Q: What is the target?

A: It is a bacterial cytokinin riboside 5'-monophosphate phosphoribohydrolase, paired here with a 63-residue helical minibinder.

Q: The target sequence is: MSKIQNFDNLQTLTEDQFNLLKVIQTEYKMGMLALNSLGAHTLTVYGGSMVQKTDLAYHNVLKISELLSKKGWGIASGGGPGIMTAALDGAKKGGSKAIAFCIDIPGESPAPNRDVSLVFTQFSVRKYILRQSDAFVFAPGGLGTLDELMELLTLIKTNKYPQKPLFLLDSKFWSGYMKWFEEILLNERKVVAQDFLKLFILIDKPEDIIKHIYGNQNKITG

The starting binder is: MRKEVVRTMIKIAAAVLEDFTDNEEVKEEFMKFVEKMLNDHGGSIPPAELVQIIQEMIRKAEQ

Where do they meet?

A: The binder's first and third helices lie against a target helix bearing Thr26, Lys29 and Met30, while a binder loop runs beside the target strand from Ser117 to Val119. All structures and outcomes here come from computational prediction, not from an assay.

Q: Would I53V make a stronger or a weaker predicted binder?

A: Neither; it seems equivalent. Binder position 53, in the third helix, has no lasting target contact as isoleucine or valine, which may explain the tolerance. The starting sequence remains the working design.

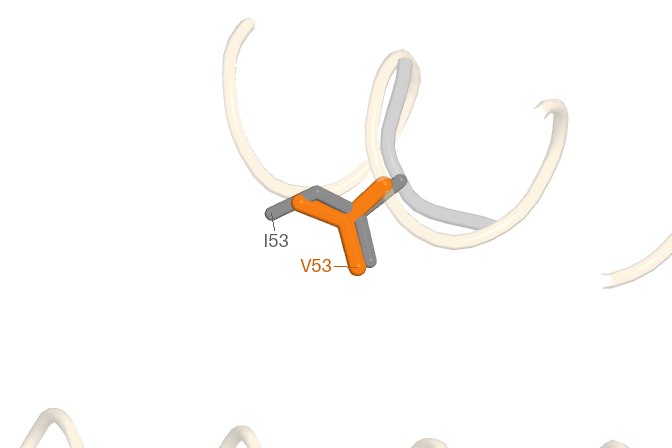
I53V has no target residue near enough to draw; close-ups show old side chains in gray, new ones in orange and target residues in blue. The close-ups each come from a single predicted structure, whose polar contacts are dashed; the description keeps to bonds found in a majority of the models.

Q: Does predicted binding get worse or better with I12V?

A: Worse, most likely. Ile12, in the binder's first helix, nestles against target Met30, Leu33 and Ala34. Valine, a carbon shorter, no longer reaches Ala34 and probably underfills this hydrophobic patch. Ile12 stays.

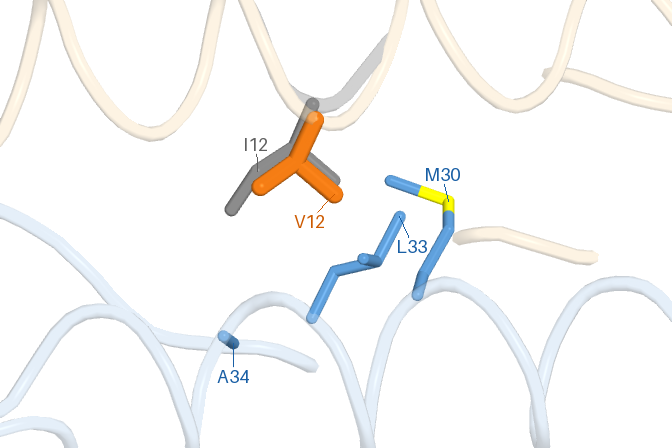
I12V is shown with target Met30, Leu33 and Ala34.

Q: Is F20T expected to hold the target more firmly than the working design does?

A: No, far less firmly, and the complex is no longer reliably predicted. Phe20, in the binder's first helix, only grazes target Lys22 and Thr26, too little to explain this. Its ring may support the binder's own fold in a way that small, polar threonine cannot. Phe20 stays.

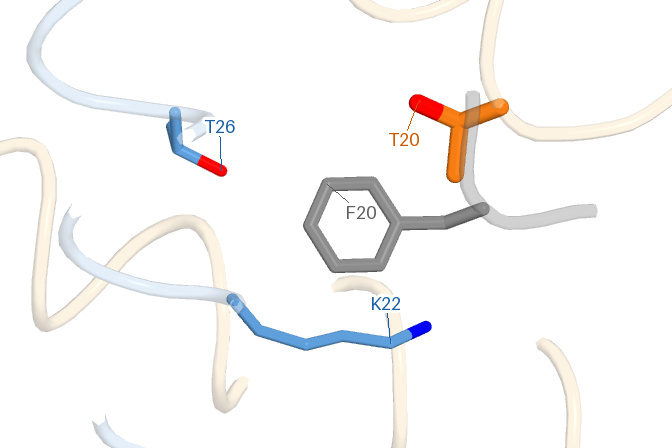
F20T is shown with target Lys22 and Thr26.

Q: Does D19E+S44A+I45V+Q55G damage the modelled interface?

A: Yes, binding likely suffers greatly, and no dependable arrangement emerges. Binder Asp19 forms a salt bridge with target Lys29, Ser44 and Gln55 hydrogen-bond to target Ser117 and Asn19 respectively, and Ile45 rests on target Met30 and Leu118. This candidate lengthens the acid, removes those polar side chains and shortens the hydrophobic one. Any of these could matter, and none is kept.

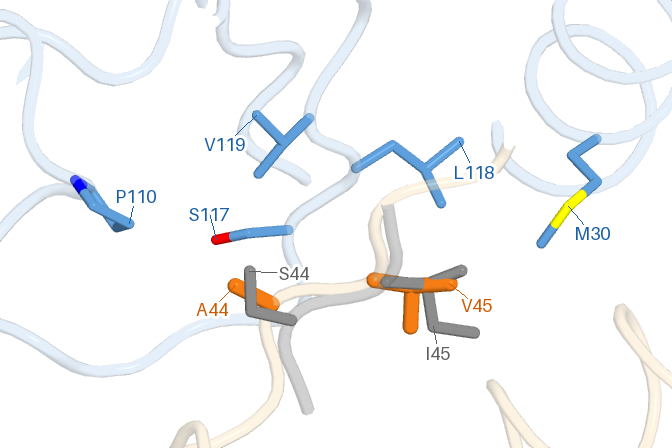
I45V and S44A are shown with target Met30, Ser117, Leu118 and Val119.

Q: Would T8A+M9L+A15S+G43P be a stronger or a weaker candidate?

A: Stronger, the prediction suggests. In the binder's loop, Pro43 keeps glycine's backbone hydrogen bond to target Ser117 and adds contact with Val116; its ring may also stiffen the loop. In the first helix, Ala8 gives up a faint touch on target Ser37, Leu9 keeps Val116 but loses Leu118, and Ser15 retains the backbone bond to Lys29. Binder Leu50 slips off target Met30. No mutation can take individual credit, and all four enter the working design.

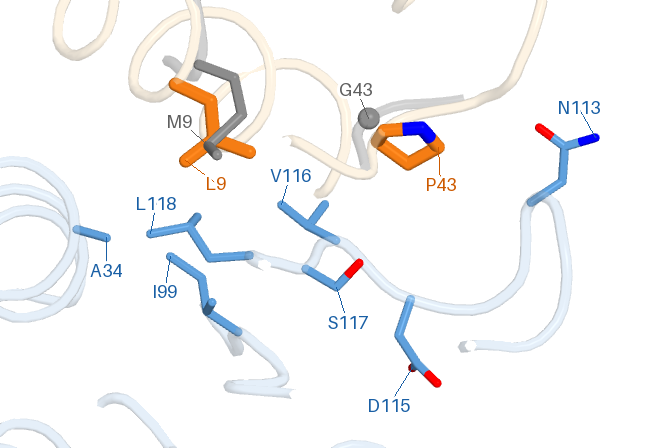
M9L and G43P are shown with target Val116, Ser117 and Leu118.

Q: Does predicted binding get worse or better with V5M?

A: Much better, most likely. Val5, early in the binder's first helix, reaches only target Val116. Methionine also reaches Leu38, Lys97 and Ile99, so its long, flexible chain appears to fill a largely greasy recess. Elsewhere, binder Ser15 gains a further hydrogen bond to target Lys29, and Leu50 returns to Met30. Met5 joins the working design.

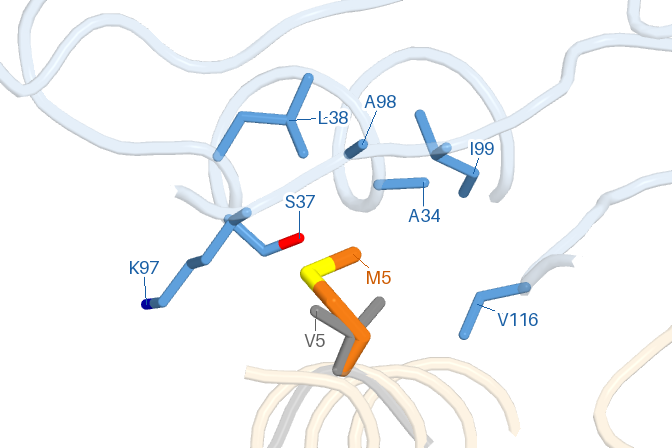
V5M is shown with target Leu38, Lys97, Ile99 and Val116.

Q: Is L9K+F20Y+S44I+V51S expected to grip the target more firmly?

A: No, far less firmly, with no trustworthy placement of the binder. Lysine brings charge where binder Leu9 meets target Val116, and serine brings polarity where Val51 meets target Val23 and Thr26. Isoleucine removes the hydroxyl of Ser44, which bonds to target Ser117, while tyrosine adds one to the peripheral Phe20. Mismatched polarity is a plausible cause, and the candidate is dropped.

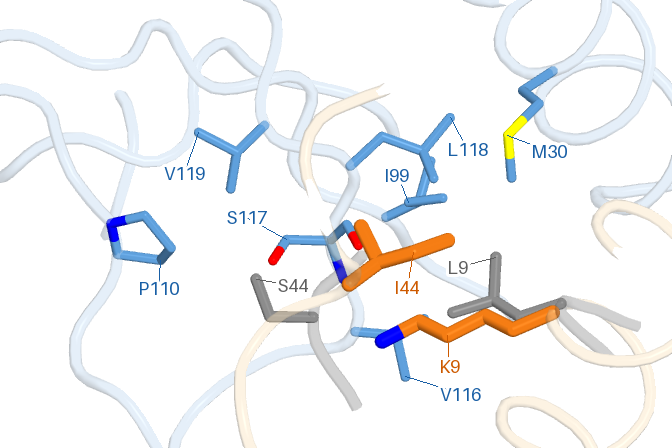
S44I and L9K, laid onto the earlier design's pose, are shown with target Val116, Ser117 and Leu118.

Q: Does S15E+V16I+D19S+S44A harm the modelled interface?

A: Yes, binding likely suffers badly, and the binder's position becomes uncertain. Binder Ser15, Val16 and Asp19 all meet target Lys29, with Val16 also against Thr26 and Met30. Moving the negative charge from 19 to 15 and enlarging 16 may upset that cluster, while Ala44 lacks the hydroxyl that bonds to target Ser117. The working design stands.

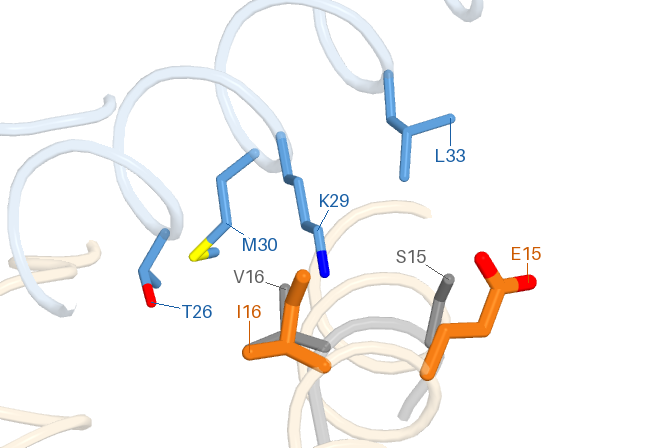
V16I and S15E are shown with target Thr26, Lys29, Met30 and Leu33.

Q: Would I45T make a stronger or a weaker predicted binder?

A: Far weaker, it seems, with no credible complex. Binder Ile45 leans on target Met30 and Leu118 while its backbone hydrogen-bonds to Ser117 and Val119. Threonine is smaller and polar, so it probably fails to anchor the loop in this hydrophobic spot. It is not kept.

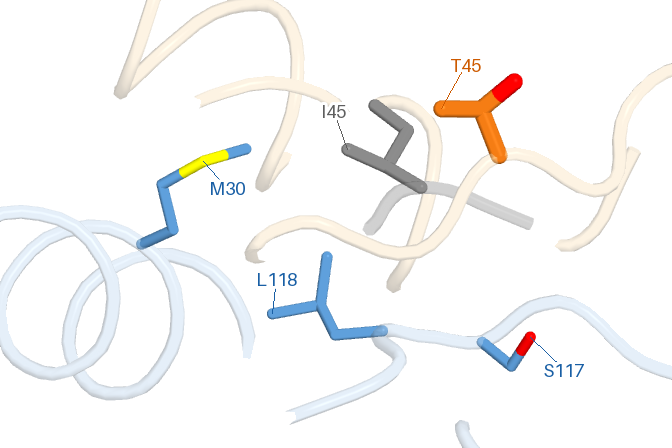
I45T, laid onto the earlier design's pose, is shown with target Met30, Ser117 and Leu118.

Q: Does predicted binding get worse or better with M1G+R2I+E28K+H41L?

A: Much worse, most likely. At the binder's N-terminus, Gly1 loses methionine's contacts with target Ser96 and Lys97, and Ile2 cannot make arginine's hydrogen bond to the Arg114 backbone. Binder Met5 also loses target Leu38. In the second helix, position 28 stays off the target and Leu41 loses histidine's slight brush with Asn113. A loosened N-terminus may be responsible. None of these carries forward.

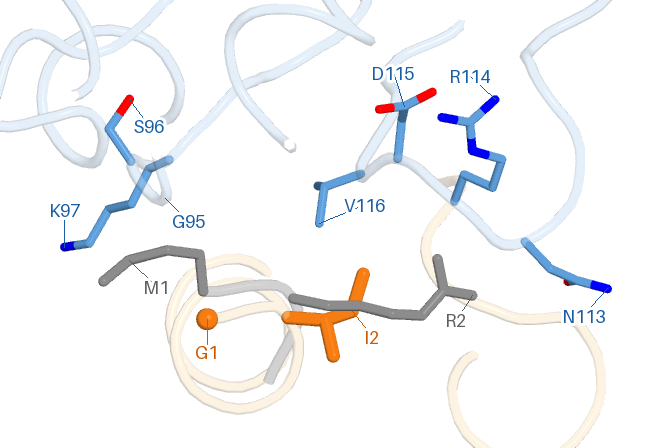
R2I and M1G are shown with target Ser96, Lys97 and Arg114.

Q: Is S44Y expected to hold the target more firmly?

A: No, less firmly. Tyrosine in the binder's loop lies against target Ser117 and Val119 but gives up serine's hydrogen bond to Ser117. Binder Ser15 also loses its extra bond to target Lys29, and Leu50 leaves Met30. Added bulk apparently cannot replace a small, well-placed hydroxyl, so Ser44 stays.

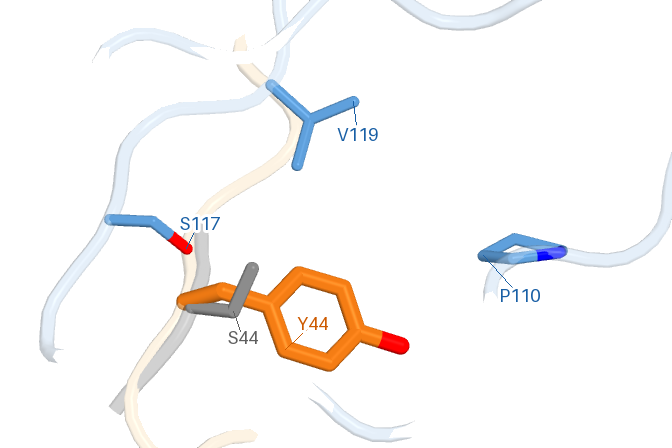
S44Y is shown with target Pro110, Ser117 and Val119.

Q: Does E4L+D19N+P47A+L50M damage the modelled interface?

A: Yes, binding likely suffers severely, and the prediction settles on no reliable complex. The binder loses the charges of Glu4 and Asp19, which pair with target Lys97 and Lys29 respectively. In its third helix, the mutations also alter Pro47, against target Glu27 and Met30, and Leu50, against Met30. The lost salt bridges are suspects, though not isolated. The candidate is set aside.

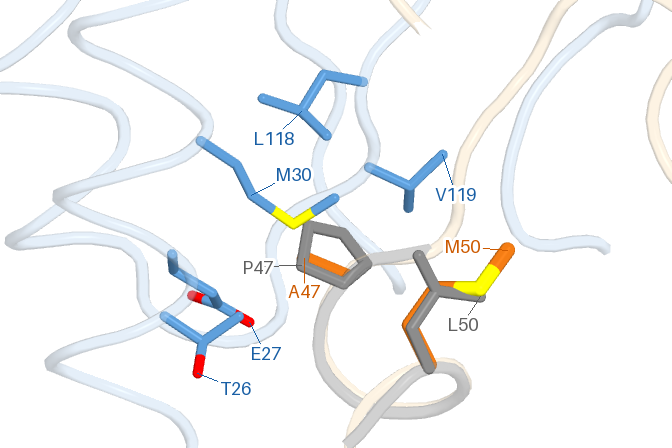
P47A and L50M are shown with target Thr26, Glu27 and Met30.

Q: Would M1G+I45L+P46S+I53V be a stronger or a weaker candidate?

A: Stronger, by the prediction. Binder Leu45 keeps target Met30 and the backbone bonds to Ser117 and Val119. It gives up Leu118, which binder Leu9 now reaches, and Pro47 gains target Thr26. Gly1 merely skims target Ser96 and Lys97, Ser46 grazes Val119 as proline did, and Val53 stays clear. The binder may seat itself better, though the cause is not isolated. All four enter the working design.

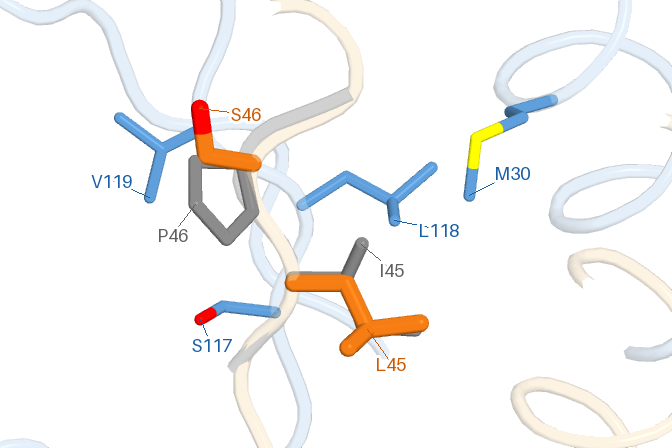
I45L and P46S are shown with target Met30, Ser117, Leu118 and Val119.

Q: Does predicted binding get worse or better with I12T+S15D+D19K+L45V?

A: Far worse, most likely, and no convincing complex forms. Binder Ile12 and Leu45, both against target Met30, shrink, and position 12 turns polar. Lys19 puts a like charge where aspartate paired with target Lys29, and an acid replacing that lysine's other partner, Ser15, apparently cannot compensate. The working design is unchanged.

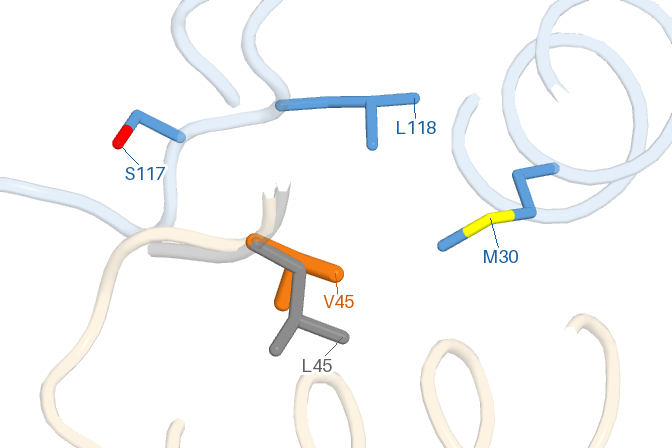
L45V is shown with target Met30, Ser117 and Leu118.

Q: Is D40G expected to hold the target more firmly?

A: No, about as firmly. Binder position 40, in the second helix, has no persistent target contact either way. Nearby Pro43 picks up target Asn113 without evident benefit, and Asp40 stays.

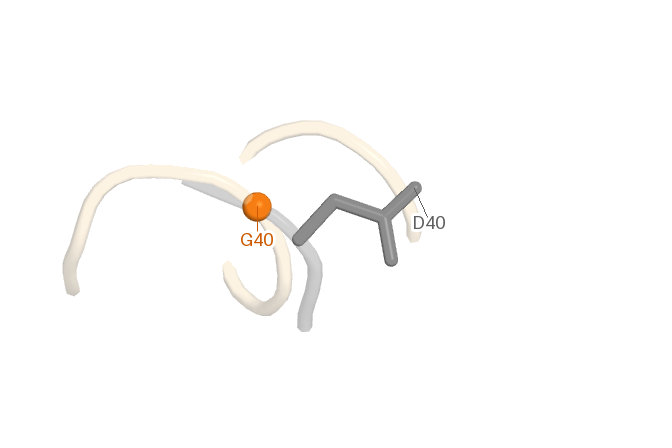
D40G is shown with no target residue near enough to draw.

Q: Does E4V+L45I+L50V+V51I harm the modelled interface?

A: Yes, binding likely suffers. Binder Val4 only brushes target Lys97, which the longer, acidic glutamate rested against. Ile45 regains target Leu118, Val50 still meets Met30, and Ile51 still meets Val23 and Thr26. The weakened Lys97 contact may matter, but the contacts explain little else. The candidate is dropped.

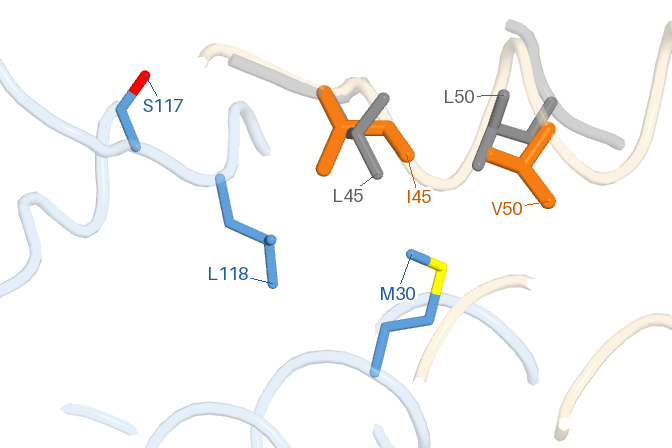
L45I and L50V are shown with target Met30, Ser117 and Leu118.

Q: Would R2Q+I12L+L45V+L50T make a stronger or a weaker predicted binder?

A: Far weaker, it seems. Binder Gln2 loses the hydrogen bond to target Arg114, and Leu12 trades Ala34 for Leu118. Val45 and Thr50 still touch Met30, but with less hydrophobic bulk. Although binder Val51 gains target Lys22, Glu4 loses Lys97, Met5 loses Leu38 and Leu9 loses Leu118, suggesting a displaced first helix. None is kept.

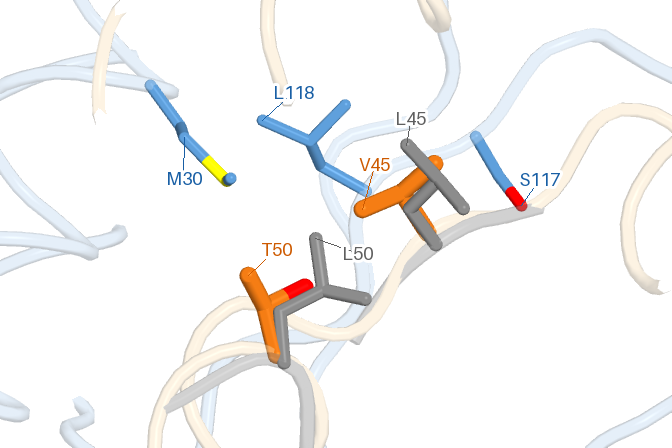
L45V and L50T are shown with target Met30, Ser117 and Leu118.

Q: Which design is best overall?

A: The one carrying M1G+V5M+T8A+M9L+A15S+G43P+I45L+P46S+I53V, which has a confidently modelled interface and is predicted to bind far better than the start.

Its sequence is: GRKEMVRALIKIAASVLEDFTDNEEVKEEFMKFVEKMLNDHGPSLSPAELVQVIQEMIRKAEQ

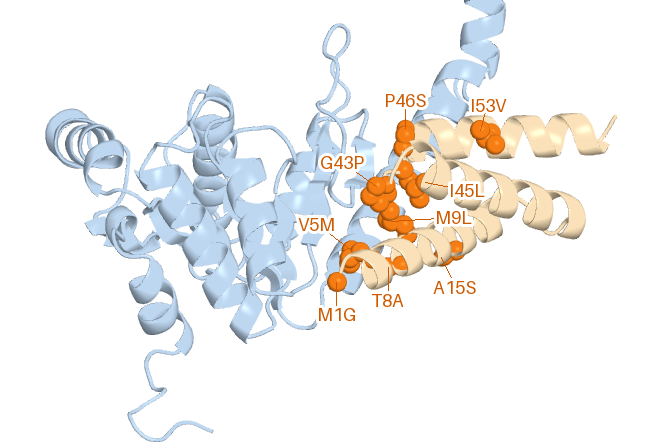
The final complex shows the target in pale blue, the binder in pale orange and side chains differing from the start as orange spheres.

Q: What does this target want from a binder?

A: The predictions favor well-fitted hydrophobic side chains. The clearest cases are a long methionine at binder position 5, reaching target Leu38, Ile99 and Val116, isoleucine at 12, and leucine or isoleucine at 45. Binder Val16, Pro47 and Leu50 help surround target Met30, while Leu9 and Pro43 cover Val116.

They also favor a loop that bonds backbone to backbone with target Ser117 and Val119, with a small hydroxyl at 44. Binder Asp19 facing target Lys29, Glu4 beside Lys97 and Arg2 bonding to the Arg114 backbone look worth keeping, though each changes only in combinations.

They disfavor shortening position 12, a small polar residue at 45, a bulky ring at 44, and giving up Phe20, despite its slight contact with the target.